# Side-chain replacements in a minibinder against a Myxococcota SCP domain

The target was an SCP domain-containing protein from Myxococcota, possibly a single domain of a longer chain. Its site spanned helices, strands and loops, combining phenylalanines, glycine-rich stretches and several acidic side chains.

Target sequence: MLSLLVLSLVACGDDDGGSGGGDGGTRGDCEDGPLAAPIPDCSPAPLPSTGDPAADCVARINQLRWECQCLPPLARWTEGESCASMHAEHDSTRSPHAGFGDGICSPGGFGQNECPGWGSVDDTISGCLQLMWDEGPGEDFAAHGHYLNMTNPDFGEVACGFFTTPDGEVWAVQNFQ

Starting minibinder, 64 residues: MLRITMRRGEDGIIAEITLKEDDPRLKRILSNALQMLVDNDMPDDNIPESLENIYTRYKEKYGR

Modelled complex:
């Protein structure tokens, strides 16, 4: 009888803080826990940059997870951030996922999303992650794999890394475990 | 124990993963990684090693 229902509000009992501000301010829809499918056309406004892109990346992933599907947050996986950045640099002269596949560093995680060659770090966080989310659910991993990694219930944490090429293009990596 | 066999079928690559452990989460993680590697054209000879690295890392983290 206890309701997992309340779990979606986290709450809840002690959540008399009306000022619990999160990007989840519209969490009324989350009373019954995670949604089986994302809200259609969900495009929450990007969060302000804090000057810490690895943290901002995690916050944006969690914004999409919460606001568009009521999913619990992934933890920031600080230990994996250096390897994520090494993956981004390695791949910037090769191909996406090359470093992950070759195991060039540790800890590299169990899955990876990558933003190849974007205009800025902020664009990878605000735009690339939204495009990945927009792939939505589906069985064809080539078409949906980024969303499937962002929503995979087997992953509890994510490490974000970045590399800017000499030409100014940004490669961003999200390693999940 | 993890065993991987790779072969070409009529419509592309067929990979078979045999996992001794009765661990559904590990199986899903390996299947997800396999799909990602295949979809990004990782050379066939490299895929077993990549999956073995993930398997070893999983066992080190959640282990035995």
């Amino acid at each position: 009888m206890l309701s997992l229902l309340v779990l979606s509000l986290v709450a809840c009992g002690d959540d008399d803080g009306g000022s619990g501000g999160g990007d989840g301010g519209t969490r009324g829809d989350c009373e019954d826990g995670p949604l089986a499918a994302p809200i259609p056309d969900c495009s929450p406004a990007p969060l302000p940059s804090t000057g810490d892109p690895a943290a901002d990346c995690v916050a944006r992933i969690n914004q999409l997870r919460w606001e568009c599907q009521c999913l619990p947050p992934l933890a920031r996986w600080t230990e994996g951030e250096s390897c994520a950045s090494m993956h981004a640099e390695h791949d910037s002269t090769r191909s996406p996922h090359a470093g992950f596949g070759d195991g060039i560093c540790s800890p590299g995680g169990f899955g990876q999303n990558e933003c190849p060659g974007w205009g800025s770090v902020d664009d990878t966080i605000s735009g690339c992650l939204q495009l990945m989310w927009d792939e939505g659910p589906g069985e064809d991993f080539a078409a949906h794999g980024h969303y499937l990694n962002m929503t995979n219930p087997d992953f509890g944490e994510v490490a974000c890394g970045f590399f800017t090429t000499p030409d100014g293009e940004v490669w961003a990596v999200q390693n999940f475990q | 124990m993890l065993r991987i066999t790779m072969r070409r079928g009529e419509d592309g690559i067929i990979a078979e993963i045999t996992l001794k452990e009765d661990d559904p989460r590990l199986k899903r993680i390996l299947s997800n990684a396999l799909q990602m590697l295949v979809d990004n054209d990782m050379p066939d000879d490299n895929i077993p090693e990549s999956l073995e690295n993930i398997y070893t890392r999983y066992k080190e983290k959640y282990g035995r």

The starting binder met the site with two helices. Helix 1 ran from target Asp154 to target Phe141 and Ala142, while helix 2 lay across target Gly101, Phe100 and Phe110. Every structure and binding outcome here was computed, and none was measured. Each candidate was made from, and compared with, the best design so far, called the baseline.

## Candidate 1: p.Arg25Met

Predicted affinity was essentially unchanged by p.Arg25Met, and the starting design remained the baseline. In helix 1, binder Arg25 had rested against target Asp154 and hydrogen-bonded to its backbone. Methionine kept only the packing, and the binder's hydrogen bonds to target Asn149 and Ala142 also disappeared, at no evident net cost.

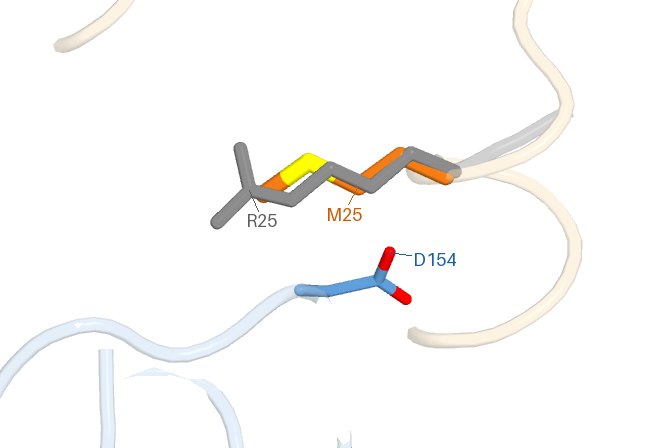
The p.Arg25Met site beside target Asp154, with the old binder laid onto the new pose, the old side chain gray, the new one orange and the target blue. These views use one predicted model apiece and draw its polar contacts as dashes; the description keeps to bonds found in a majority of the models.

## Candidate 2: p.Arg57Gln

The replacement p.Arg57Gln was predicted to boost binding and was carried forward. In helix 2, binder Arg57 had only grazed target Gly108, Gly109 and Phe110. Glutamine formed a hydrogen bond to the Gly109 backbone, and binder Asn46 gained one to target Asp102. Glycine leaves its backbone accessible, and the shorter amide probably matched the distance to this loop better than arginine did.

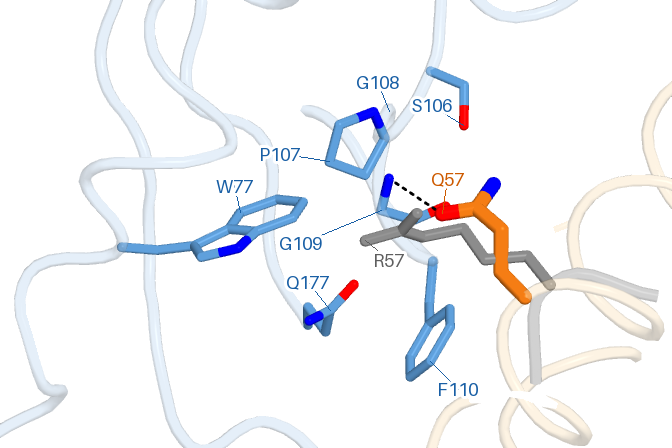
Binder p.Arg57Gln beside the target stretch from Ser106 to Phe110.

## Candidate 3: p.Ile29Met and p.Gln35Ile

Predicted affinity fell when p.Ile29Met and p.Gln35Ile were combined in helix 1, so neither was kept. Binder Met29 still touched target Phe110 but exchanged target Asp154 for Phe155, while binder Ile35 reached target Ala142 as well as Phe141.

Nearby, binder Asn32 lost its hydrogen bond to target Asn149, and binder Met36 came away from target Gln112 and Phe141. Those losses may have outweighed the new packing, though neither replacement could be blamed individually.

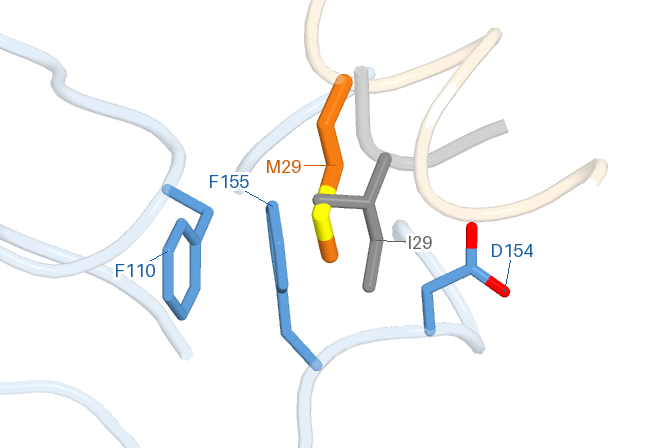
Binder p.Ile29Met with target Phe110, Asp154 and Phe155.

## Candidate 4: p.Ser50Arg and p.Ile54Ser

Together, p.Ser50Arg and p.Ile54Ser were predicted to diminish binding sharply, and both were dropped. On helix 2, binder Ser50 had sat against target Gly101, and binder Ile54 against target Phe100 and Phe110. The variant could not be placed reliably, so its contacts were unknown. Arginine may have crowded a close approach, serine may have withdrawn nonpolar cover from the two rings, or both.

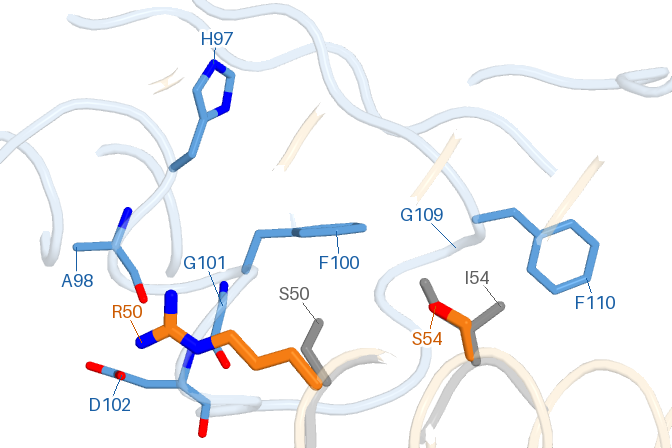
Binder p.Ser50Arg and p.Ile54Ser laid onto the earlier design's pose, near target Phe100, Gly101 and Phe110.

## Candidate 5: p.Asp39Ile and p.Ile54Tyr

The candidate carrying p.Asp39Ile and p.Ile54Tyr was far inferior by the score and was set aside. In helix 1, binder Ile39 gave up aspartate's hydrogen bond to the target Ala142 backbone and lay against both Ala142 and Phe141. Binder Tyr54 retained target Phe100 but lost Phe110.

The binder also shifted, losing its hydrogen bonds to target Gly109 and Asp102. Tyrosine may have been too bulky for isoleucine's place, but the pairing left that unproven.

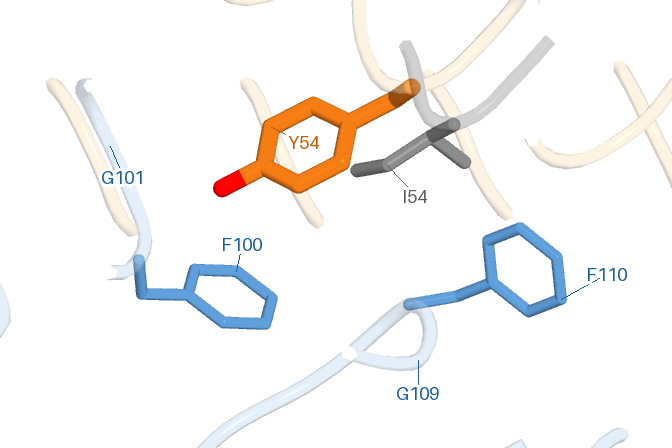
Binder p.Ile54Tyr among target Phe100, Gly101, Gly109 and Phe110.

## Candidate 6: p.Asn46Ser

The predicted effect of p.Asn46Ser was neutral, leaving the baseline as it was. At this helix 2 position, serine hydrogen-bonded to target Asp102 just as asparagine had. A hydroxyl and an amide can both donate to a carboxylate, which plausibly made them interchangeable.

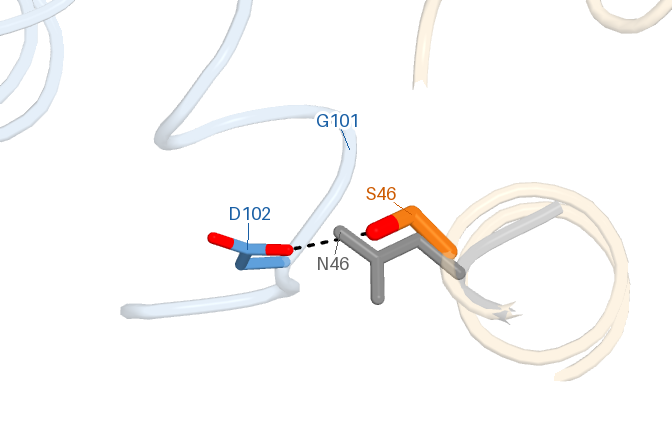
Binder p.Asn46Ser next to target Gly101 and Asp102.

## Candidate 7: p.Asp39Ala

Predicted affinity rose with p.Asp39Ala, which joined p.Arg57Gln in the baseline. Binder Asp39 had touched target Ala142 and hydrogen-bonded to its backbone. Alanine lost that bond but nestled against both Ala142 and Phe141, and binder Met36 gained contact with target Gly111.

Drawing a carboxylate out of water is costly, so a small nonpolar group probably suited this hydrophobic patch better. Isoleucine had reached the same two residues in candidate 5, where the accompanying replacement obscured its own effect.

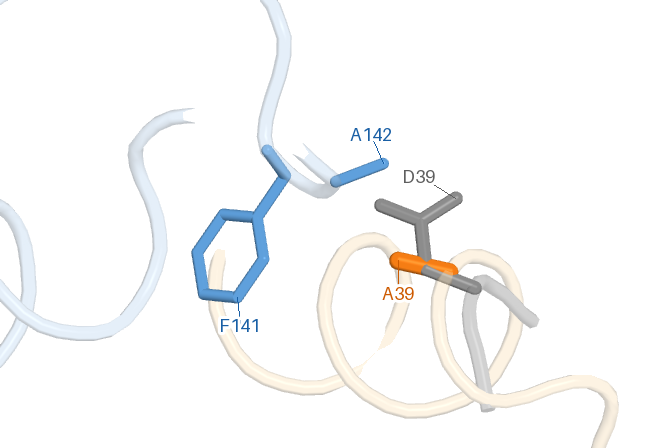
Binder p.Asp39Ala with target Phe141 and Ala142.

## Candidate 8: p.Ala33Phe and p.Tyr62Gln

Pairing p.Ala33Phe with p.Tyr62Gln had a strongly negative predicted effect, and the baseline stood. Both binder positions had faced target Phe110, with Ala33 just brushing it from helix 1 and Tyr62 leaning on it from helix 2. No dependable binding arrangement emerged for the variant. A new ring at position 33 may have lacked room, while glutamine removed an aromatic partner, and the two effects could not be separated.

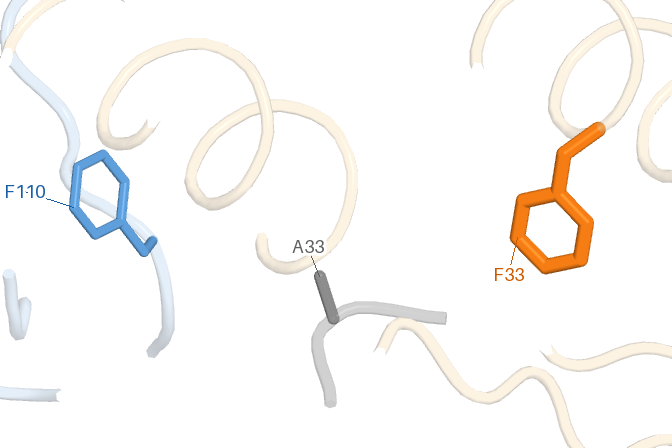
Binder p.Ala33Phe laid onto the earlier design's pose beside target Phe110.

## Candidate 9: p.Tyr58Asp

With p.Tyr58Asp, predicted affinity was lower, so tyrosine stayed in helix 2. Aspartate still touched target Phe110, but a short, charged group was probably a poor substitute for a ring against that nonpolar surface. Binder Tyr62 also lost contact with Phe110, and binder Arg25 and Ser50 lost their hydrogen bonds to the target backbone.

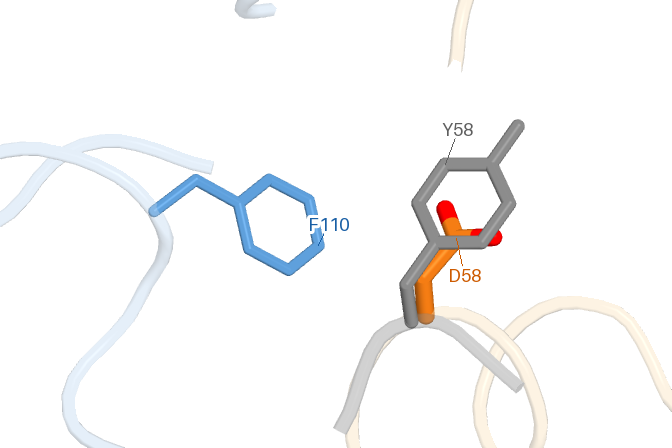
Binder p.Tyr58Asp next to target Phe110.

## Candidate 10: p.Gln35Met

Predicted affinity held steady with p.Gln35Met, which was not adopted. Glutamine and methionine both lay against target Phe141 from helix 1, and the more hydrophobic side chain found no additional partner.

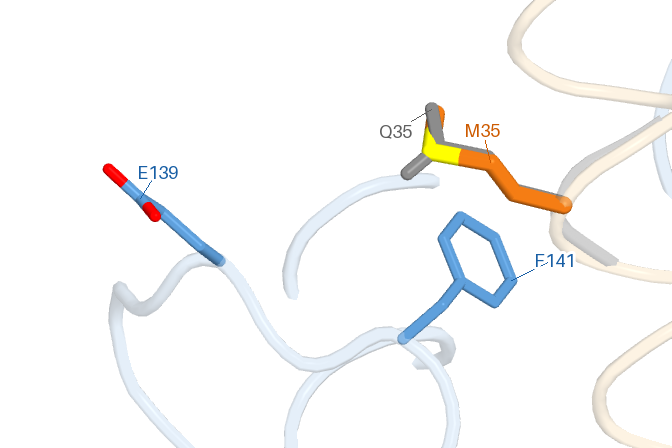
Binder p.Gln35Met with target Glu139 and Phe141.

## Candidate 11: p.Arg25Lys

By the score, p.Arg25Lys was about level with the baseline, and arginine was retained. Lysine preserved the positive charge and the packing against target Asp154, but not the hydrogen bond to its backbone. At target Phe110, binder Lys61 gained contact as binder Tyr62 lost it. As with methionine, the bond from position 25 appeared dispensable.

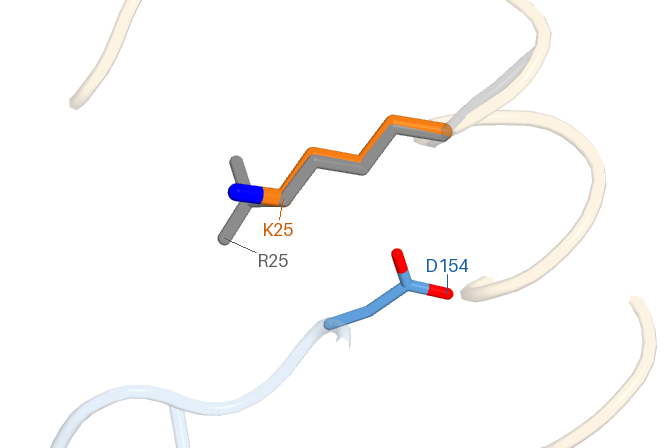
Binder p.Arg25Lys beside target Asp154.

## Candidate 12: p.Leu37Thr and p.Asn40Ala

The combination of p.Leu37Thr and p.Asn40Ala had little predicted effect and was not carried forward. In helix 1, binder Leu37 had only skimmed target Gly101, and threonine made no consistent target contact. Binder Ala40 touched target His97, as asparagine had.

Elsewhere, binder Asn46 gained a hydrogen bond to the target Gly101 backbone, while binder Glu49 came near the similarly charged target Asp102. Small gains and penalties may have cancelled.

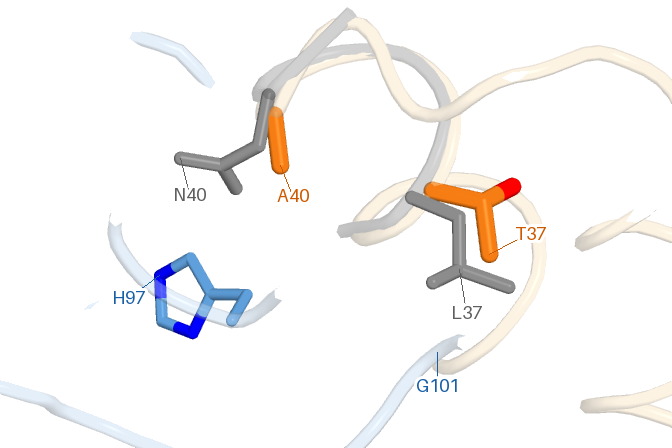
Binder p.Leu37Thr and p.Asn40Ala with target His97 and Gly101.

## Candidate 13: p.Arg28Leu

Predicted affinity fell steeply with p.Arg28Leu, and the replacement was discarded. From helix 1, binder Arg28 had lain against target Asp154 and formed a salt bridge with it. Leucine could offer no such charge pairing, and the variant had no trustworthy placement on the target. This single replacement suggested that Arg28 anchored that end of the interface, unlike the more tolerant binder position 25 one turn away.

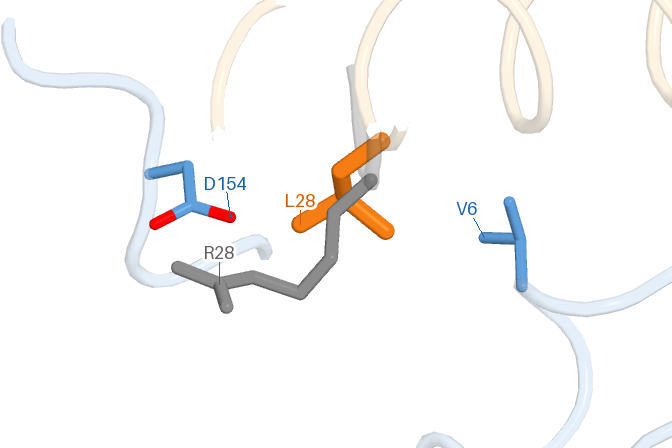
Binder p.Arg28Leu with target Val6 and Asp154.

## Candidate 14: p.Asn46Thr and p.Ser50Ala

The candidate carrying p.Asn46Thr and p.Ser50Ala was superior by the score and became the baseline. In helix 2, binder Asn46 had hydrogen-bonded to target Asp102, and binder Ser50 to the backbone of target Gly101. Both bonds disappeared, and Thr46 and Ala50 each rested against Gly101.

Methyl groups may have fitted this glycine surface at a lower cost in displaced hydration, and alanine generally favors a helix more than serine does. Neither replacement was tried alone, so the gain belonged to the pair.

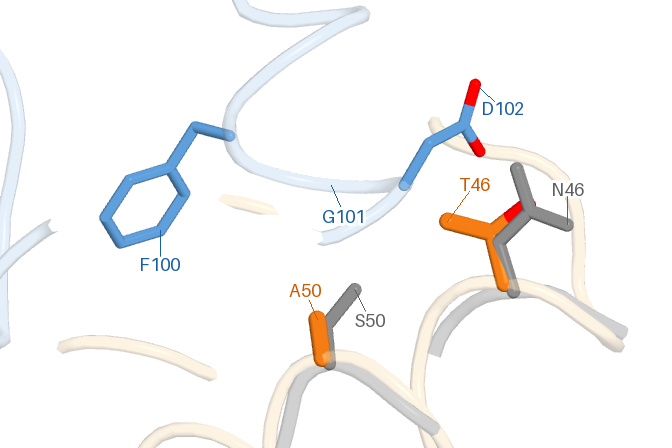
Binder p.Asn46Thr and p.Ser50Ala near target Phe100, Gly101 and Asp102.

## Candidate 15: p.Gln35Met

On the updated baseline, p.Gln35Met again left predicted affinity about the same, and glutamine stayed. Either binder side chain contacted target Phe141, reinforcing the inference that extra hydrophobicity offered little at this position.

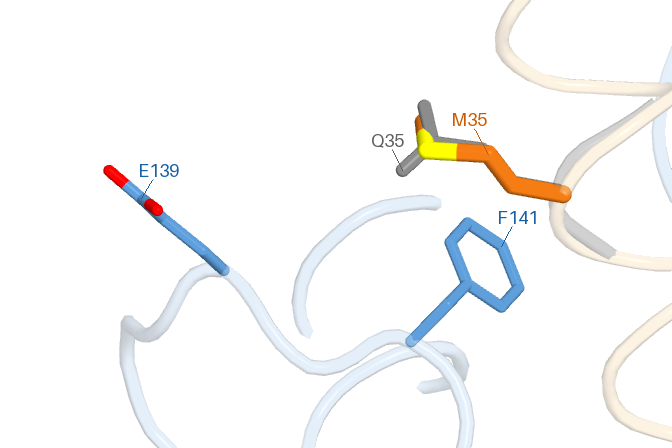
Binder p.Gln35Met beside target Glu139 and Phe141.

## Candidate 16: p.Arg25His

The replacement p.Arg25His was predicted neither to boost nor to diminish binding appreciably, and was not kept. Histidine preserved both the packing and the backbone hydrogen bond at target Asp154. Binder Ile29 lost touch with that residue, while binder Asn40 gained a hydrogen bond to target His97. Every side chain tried at binder position 25 had touched Asp154 and fared similarly, whatever its charge.

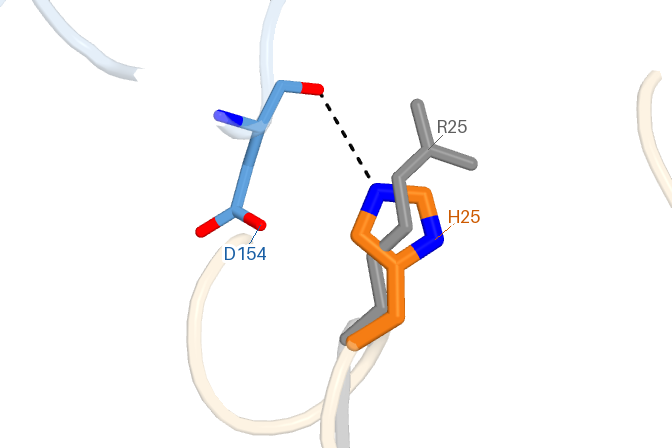
Binder p.Arg25His next to target Asp154.

## Candidate 17: p.Asn32Tyr

The predicted effect of p.Asn32Tyr was negative, so asparagine remained. In helix 1, binder Asn32 had touched target Phe141 and hydrogen-bonded to target Asn149. Tyrosine kept Phe141 and reached target Asn152, but lost the bond. That bond had also vanished in candidate 1 without a penalty, so the ring's bulk may have contributed to the decline.

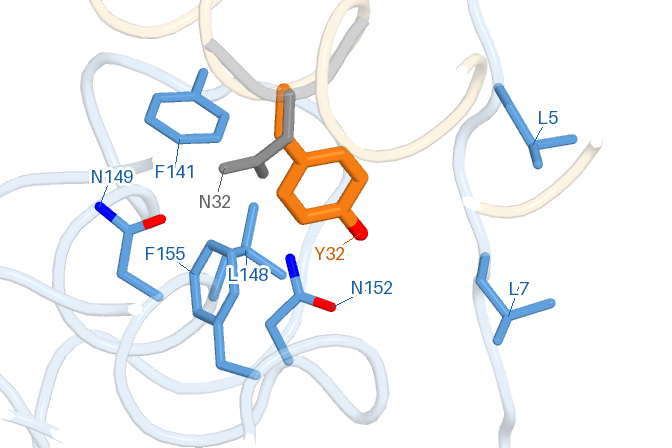
Binder p.Asn32Tyr among target Phe141, Asn149 and Asn152.

## The design with p.Asp39Ala, p.Asn46Thr, p.Ser50Ala and p.Arg57Gln

Candidate 14 was the best design overall. Its predicted affinity was far higher than that of the starting binder, and its interface was modelled with confidence.

Final sequence: MLRITMRRGEDGIIAEITLKEDDPRLKRILSNALQMLVANDMPDDTIPEALENIYTQYKEKYGR

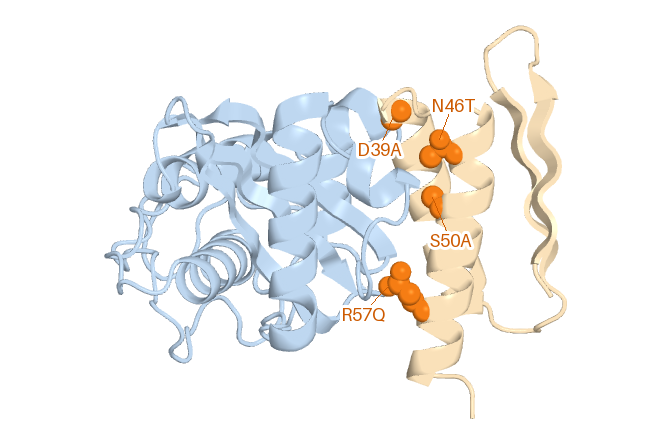
The whole final complex, with the target pale blue, the binder pale orange and the side chains that differ from the start as orange spheres.

## What the predictions favored

The predictions favored a nonpolar center around the target's phenylalanines. Binder Ile29, Ile54, Tyr58 and Tyr62 surrounded target Phe110, while binder Met36 spanned target His97, Phe100 and Phe141, although its importance was never tested by replacement. Around this center, small binder side chains were preferred: Ala39 against target Phe141 and Ala142, and the Thr46 and Ala50 pair against target Gly101.

The favored polar binder residues were Arg28 for the salt bridge to target Asp154, Gln57 for the backbone of target Gly108 and Gly109, and the compact Asn32 beside target Asn149. Binder position 25 tolerated varied chemistry, position 35 accepted methionine, and positions 37 and 40 accepted smaller residues together, all without gain.

The predictions argued against leucine at binder position 28, an acid at 58 and a bulky ring at 32. With less certainty, because the replacements came in pairs, they also disfavored large residues at 33 or 50, serine or tyrosine at 54, glutamine at 62, and methionine at 29 combined with isoleucine at 35.